Side-chain changes in a minibinder against an outer membrane beta-barrel protein

A helical binder that lies across beta strands has to fit its side chains to a surface where greasy groups, polar groups and exposed backbone sit close together. Here that surface belongs to an outer membrane protein beta-barrel domain-containing protein, and the binder is a 93-residue minibinder. All structures and outcomes are computed predictions, and none has been confirmed by experiment.

Target sequence: MKRLFIIALGITAGSLAFRADAQTSQRAANDKMRFGIKAGANLMKMGKVQFGDQLYSTDYRVGFQAGIYADLPMGGNFAFMPEATFTQKGGKLKETVSGNTGEFDSKVSYIDIPVLIGYKASPELTVFAGPQVSFLLDQKSTIKSNGNEIVSSSSKENFEKSIAGAAIGLGYAITPNINVNGRYTMDFQRAFKENVNQDKVKNSGFALSLGYTF

Starting binder: HRKHRKKGGDMTPDEEAEDAAMRAYLGFIARRLVSLFMPPDVTPESLPEGMRRYEKAAAKMPEEDQEDLFEAFMEELRKHLAKQAARQAAAAQ

The two are predicted to dock like this:
């Protein structure tokens, strides 16, 4: 109870200071570049994975992201917002057949380079969208049978090195220096090389992050 | 806990259902192993490595399932090679 009261007081006081500071920062931000760091969590999936002659829909996988961004005013309420973000993607697949459970888990790490255009709809609210390119860093795939890991593979041989996609989302300035960011991303290209017969494997999902703008 | 040999004898309807479920499950595992260990175009150079990776994974399965898993793996590998041959024939046109 005391923690909730302190949080509520912090939110209320922060909201009042936030209004005043956001108005001041919006005027300053319209005239100068700002840079920041962010960290967050995501829910990503790989679309459909081909195993043998069958196609399976993957489930969301929880991952994290961390990166840097810029807010480069472009006139009016628009801004150019490039980012460089380490992002864990991938997917999960779990099947239970008469009490036996097989699990496939794929974690694929990328550097995402979103190139976003933001519109500052209010002092606190930014709507953004734009293309991105994802560069493969690493991957780990596991297969488990009844909880026992029988395969672990880190080979990148069959993965595309770069993938084009897009992002759309919202940013909210809690204070002039602290923001929260939510987005949806989708890849236009498959994650595996053409000769792997995994044309339906495309990364997509949602991300929620907290940013600090200097 | 069951023996593989018992599957080939006079099984009850419940034993037949359990056997069918286990075969379906091992087929599910086998499809993933083939997809993970075998390239789309298998060559004489890549096949031994894929088989070695299979053997390593299969050793981690219960002993009583390993023969059925191997049968399932080989059937899925056969399908994989048939798809490879069909793609190569289509590309030659």
């Amino acid at each position: 109870m005391k923690r909730l009261f302190i949080i509520a007081l912090g939110i209320t006081a922060g909201s009042l200071a936030f209004r005043a500071d956001a108005q001041t920062s919006q005027r300053a931000a319209n005239d100068k570049m700002r840079f920041g760091i962010k960290a967050g969590a995501n829910l990503m999936k790989m679309g459909k994975v081909q195993f043998g002659d069958q196609l399976y829909s993957t489930d969301y996988r929880v991952g994290f992201q961390a990166g840097i961004y810029a807010d480069l005013p472009m006139g009016g309420n628009f801004a150019f917002m490039p980012e460089a973000t380490f992002t864990q993607k991938g997917g999960k697949l779990k099947e239970t057949v008469s009490g036996n459970t097989g699990e496939f888990d794929s974690k694929v790490s990328y550097i995402d380079i979103p190139v976003l255009i933001g519109y500052k709809a209010s002092p606190e609210l930014t709507v953004f969208a734009g293309p991105q390119v994802s560069f493969l860093l690493d991957q780990k795939s596991t297969i488990k049978s009844n909880g026992n890991e029988i395969v672990s593979s880190s080979s990148k041989e069959n993965f595309e090195k770069s993938i084009a996609g897009a992002a759309i989302g919202l940013g909210y300035a809690i204070t002039p220096n602290i923001n929260v960011n939510g987005r949806y991303t989708m890849d236009f290209q498959r994650a595996f090389k053409e000769n792997v017969n995994q044309d339906k494997v495309k990364n997509s999902g949602f991300a929620l992050s907290l940013g600090y703008t200097f | 806990h069951r023996k593989h040999r018992k599957k080939g004898g006079d099984m009850t309807p419940d034993e037949e259902a359990e056997d069918a479920a286990m075969r379906a499950y091992l087929g599910f595992i086998a499809r993933r192993l083939v997809s993970l260990f075998m390239p789309p175009d298998v060559t004489p150079e890549s096949l031994p490595e894929g088989m070695r990776r299979y053997e390593k994974a299969a050793a981690k399965m219960p002993e009583e399932d390993q023969e059925d898993l191997f049968e399932a793996f080989m059937e899925e590998l056969r399908k994989h090679l048939a798809k490879q041959a069909a793609r190569q024939a289509a590309a030659a046109q």

At the start, binder helix 1 makes most of the contacts, and helix 2 and the loop after it meet the target between S145 and S153. Each mutant is compared with the parent sequence, meaning the best design so far.

E76T changes a glutamate in binder helix 3 that only grazes target G52. For this binder, E76T is predicted to hinder binding severely. The mutant has no reliable placement on the target, and the change is dropped. So light a contact does not explain the loss, though beta-branched threonine may unsettle the helix.

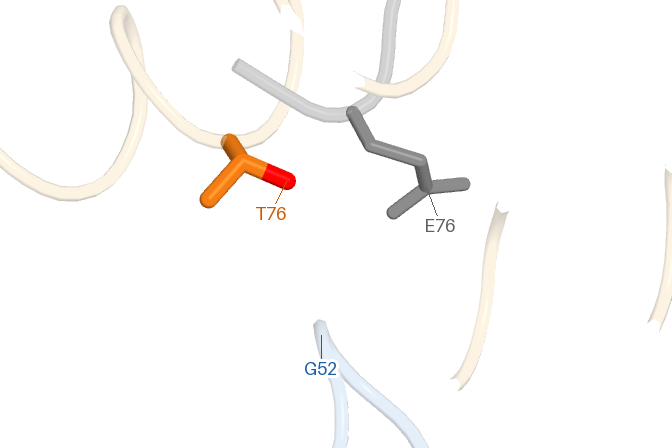
E76T beside target G52, with the old side chain in gray, the new one in orange and target residues in blue. The close-ups each come from a single predicted structure, whose polar contacts are dashed; some don't hold up in repeat predictions, and the text doesn't count them.

A24E replaces a helix 1 alanine that just reaches target V97. The computed verdict on A24E is improved binding. The glutamate rests against V97, which suggests that a larger side chain closes a gap left by alanine. A24E enters the parent sequence.

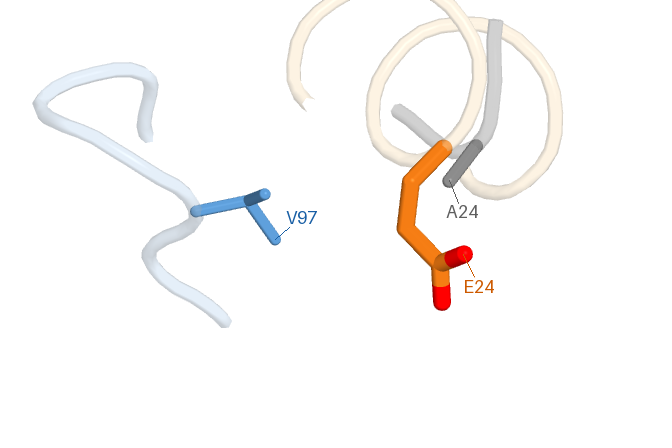
A24E with target V97.

Y25T changes the neighboring tyrosine, which lies against target V97, N100, T101 and G102 and hydrogen bonds to the T101 backbone and to S145. With Y25T in place, the binder is predicted to fall far short of the parent sequence. No dependable binding mode emerges. Threonine keeps a hydroxyl but is probably too short to cover this patch or reach the same partners.

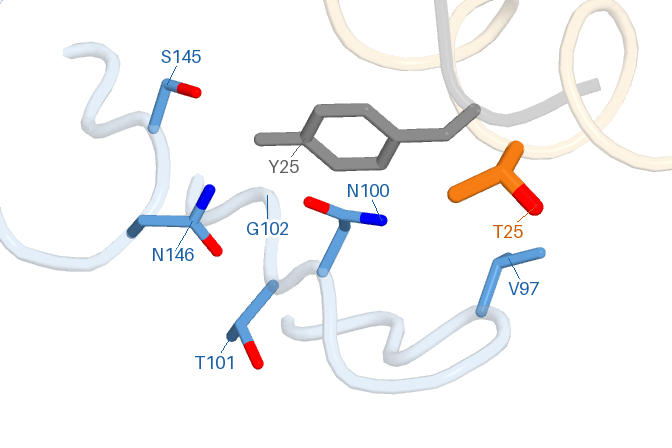
Y25T among target V97, N100, T101, G102 and S145.

I29Y alters a helix 1 isoleucine in marginal contact with target G102 and I150. Versus the parent sequence, the I29Y mutant is expected to be much the weaker binder. Its position on the target is unresolved, perhaps because the space that holds isoleucine cannot take an aromatic ring.

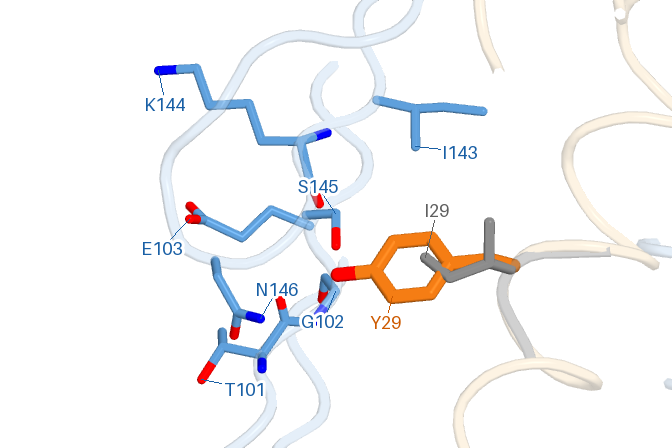
I29Y near target T101 to E103 and I143 to N146.

M61L changes the binder loop methionine that sits against target S145 and I150. In the prediction, M61L greatly hinders binding. The mutant finds no convincing docked arrangement. Both residues are hydrophobic, so the reach and flexibility of unbranched methionine may be what matters.

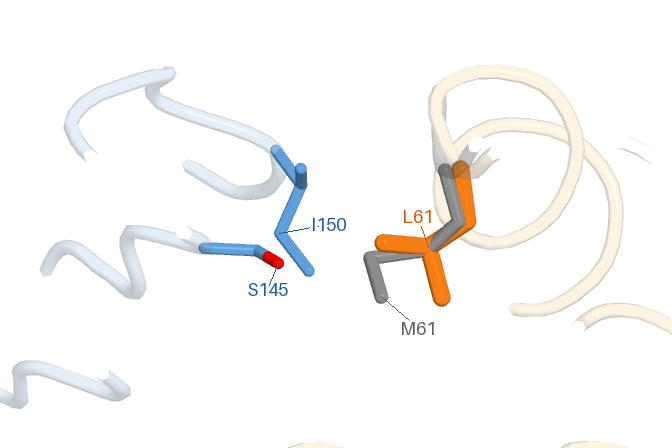
M61L with target S145 and I150.

E24V returns to binder position 24, where glutamate leans on target V97. The modelled verdict is essentially unchanged binding. The binder shifts, and valine meets target F51 instead. Binder F28 trades target E95 for F51 and L93, while binder R31 trades target F51 and G52 for Q50. These gains and losses plausibly cancel, and E24 stays.

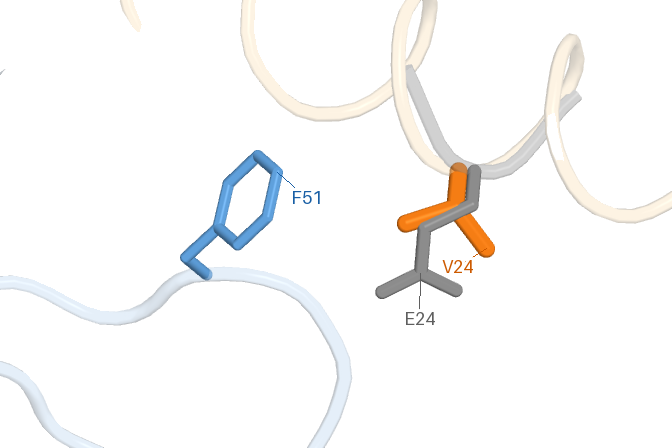
E24V with target F51.

K60Y replaces a helix 2 lysine that lies along target I150 and hydrogen bonds through its own backbone to target N148. With K60Y in place, the modelled binder underperforms the parent sequence by a wide margin. Tyrosine still contacts I150, but the hydrogen bond is gone, and binder L36 moves from target I143 to V151. The ring may disturb how this edge of the binder seats.

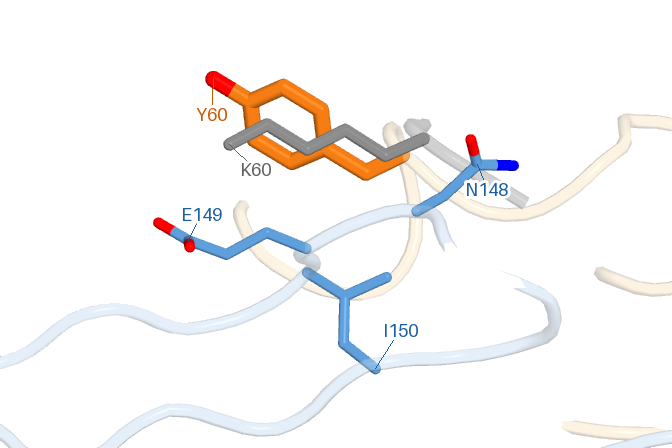
K60Y beside target N148, E149 and I150.

Y25Q revisits the binder tyrosine that covers target V97 and N100 to G102 and hydrogen bonds to T101 and S145. Against the parent sequence, Y25Q is predicted to be a far weaker binder. It cannot be placed with confidence. Since neither glutamine nor threonine substitutes, hydrogen bonding ability alone seems insufficient without the broad, rigid ring.

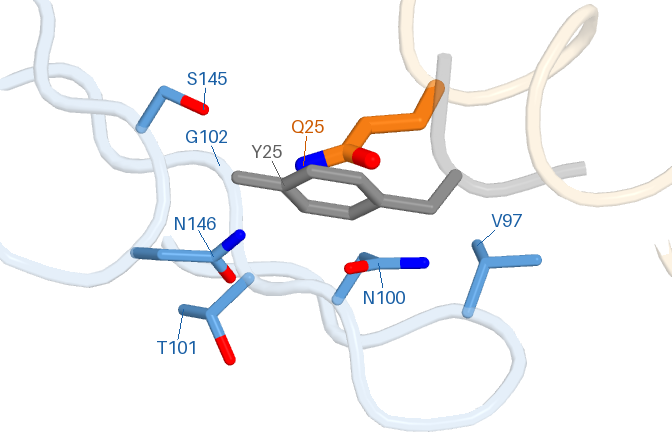
Y25Q among target V97, N100, T101, G102 and S145.

A57L changes a helix 2 alanine that brushes target I150 and V151. For this binder, A57L is computed to hinder binding sharply. No trustworthy complex results. Leucine suits these neighbors chemically, so the likelier problem is a lack of room between helix and strand.

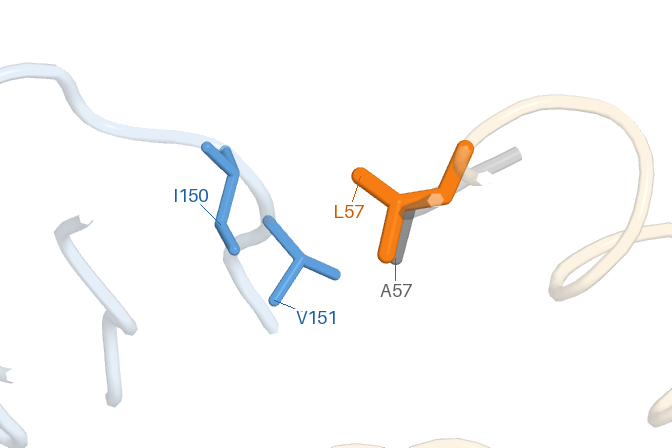
A57L with target I150 and V151.

R32L replaces a helix 1 arginine that, in the current parent sequence, contacts target F51. The predicted verdict on R32L is greatly improved binding. Leucine keeps F51 and adds target F104 and I143, while binder F28 picks up target L93. This cluster is entirely nonpolar, and leucine probably fills it without the cost of burying a charge. R32L joins A24E in the parent sequence.

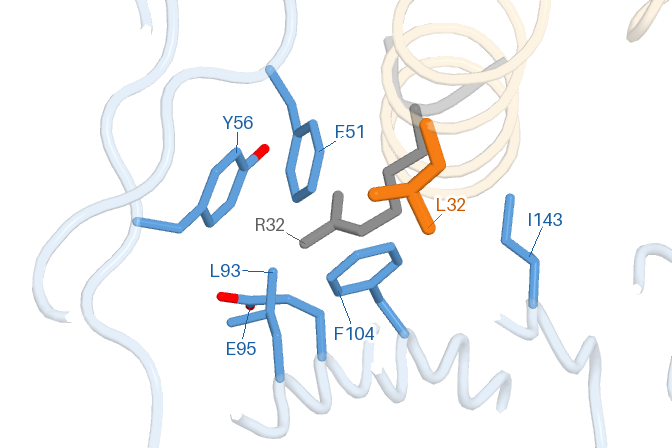
R32L among target F51, Y56, L93, E95, F104 and I143.

M61Q again changes the loop methionine resting on target S145 and I150. With M61Q in place, the binder is expected to trail the parent sequence badly. Glutamine holds no consistent target contact, and the binder moves. Binder L33 gains target I143 and V151 and binder F37 gains S141, but binder F28 loses target G102 and binder R31 loses G52 and Q54. Together with M61L, this suggests that the site needs both methionine's shape and its nonpolar character.

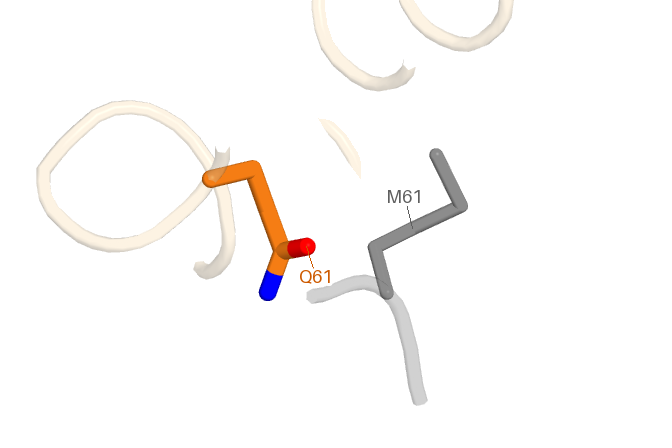
M61Q, with no target residue near enough to be drawn.

D10N alters a binder loop aspartate with no persistent target contact. Versus the parent sequence, D10N is predicted to be about an equally good binder. Asparagine does not engage the target either, so the charge here probably matters little. D10 is retained.

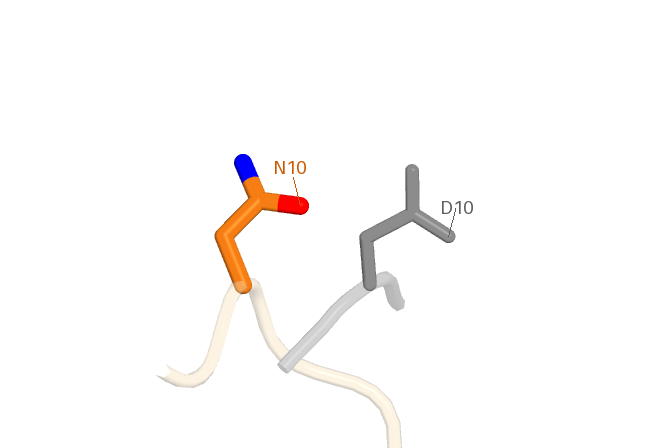
D10N, with no target residue within drawing range.

F37L changes a helix 1 phenylalanine that presses on target V151. For this binder, F37L is predicted to help binding. Leucine itself only skims V151, but binder L33 now meets target I143 and I150, and binder L36 meets target S152. The smaller side chain may let its neighbors settle closer to the strands. F37L is carried forward.

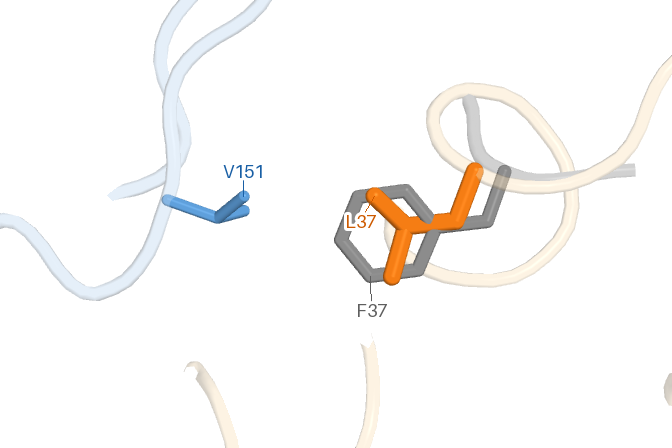
F37L with target V151.

R53E reverses the charge of a helix 2 arginine that hydrogen bonds to the backbone of target S152. The computed verdict is roughly unchanged binding. Glutamate makes no lasting contact, and binder L36 slides from target S152 to V151. The hydrogen bond seems to be worth little, possibly because water can replace it. The parent sequence keeps R53.

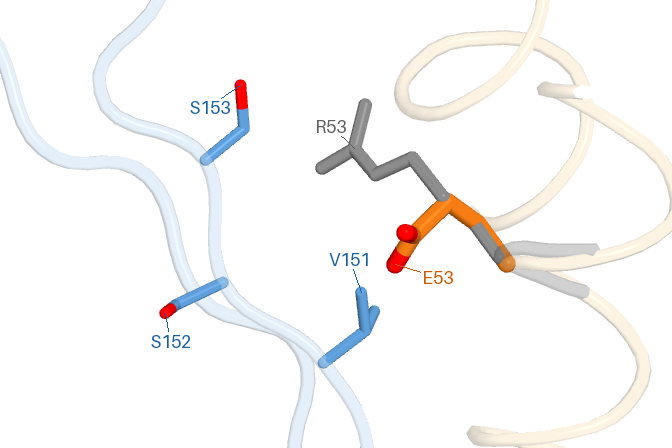
R53E near target V151, S152 and S153.

E24F puts an aromatic ring where the binder glutamate contacts target V97. With E24F in place, the modelled binder appears to match the parent sequence, so E24 remains. Phenylalanine also rests on V97. With glutamate, valine and phenylalanine all comparable, the advantage over alanine probably comes from added bulk rather than charge.

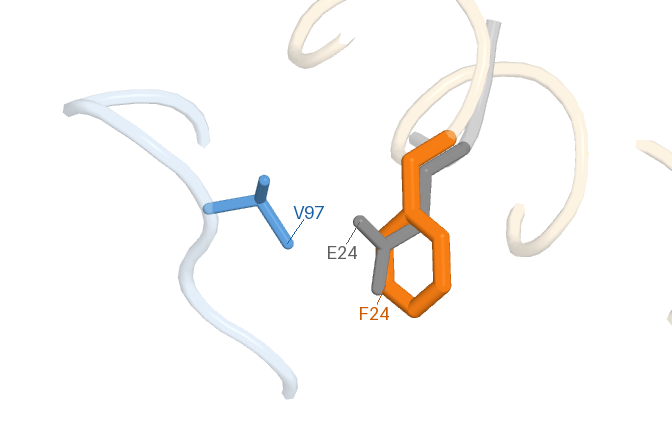
E24F with target V97.

The best design of the series carries A24E, R32L and F37L. It is predicted to bind far better than the starting binder, and its interface is modelled with confidence.

Final binder: HRKHRKKGGDMTPDEEAEDAAMREYLGFIARLLVSLLMPPDVTPESLPEGMRRYEKAAAKMPEEDQEDLFEAFMEELRKHLAKQAARQAAAAQ

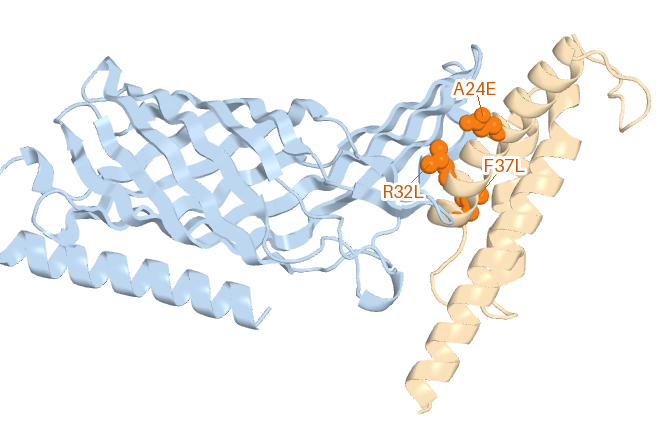
The whole final complex, with the target in pale blue, the binder in pale orange and the side chains that differ from the start as orange spheres.

Against this target, the predictions favor a helix 1 that presents aromatic and medium-sized nonpolar side chains to the strands. Binder Y25 supplies both a ring and hydrogen bonds around target T101 and S145. Leucine is strongly preferred to arginine at binder position 32, facing target F51, F104 and I143, and is preferred to phenylalanine at 37. Position 24 accepts varied side chains larger than alanine. Binder F28, R31, L33, S35, L36 and P40 also line the final interface, and binder K79 and K83 form salt bridges with target D53, although no mutant tests these positions.

Around target I150, the predictions favor a small residue at binder position 57, lysine at 60 and methionine at 61, while the charges at 10 and 53 seem to matter little. They disfavor smaller polar replacements for Y25, extra bulk at 29, 57 or 60, leucine or glutamine at 61, and threonine at 76, even where the original residue hardly meets the target.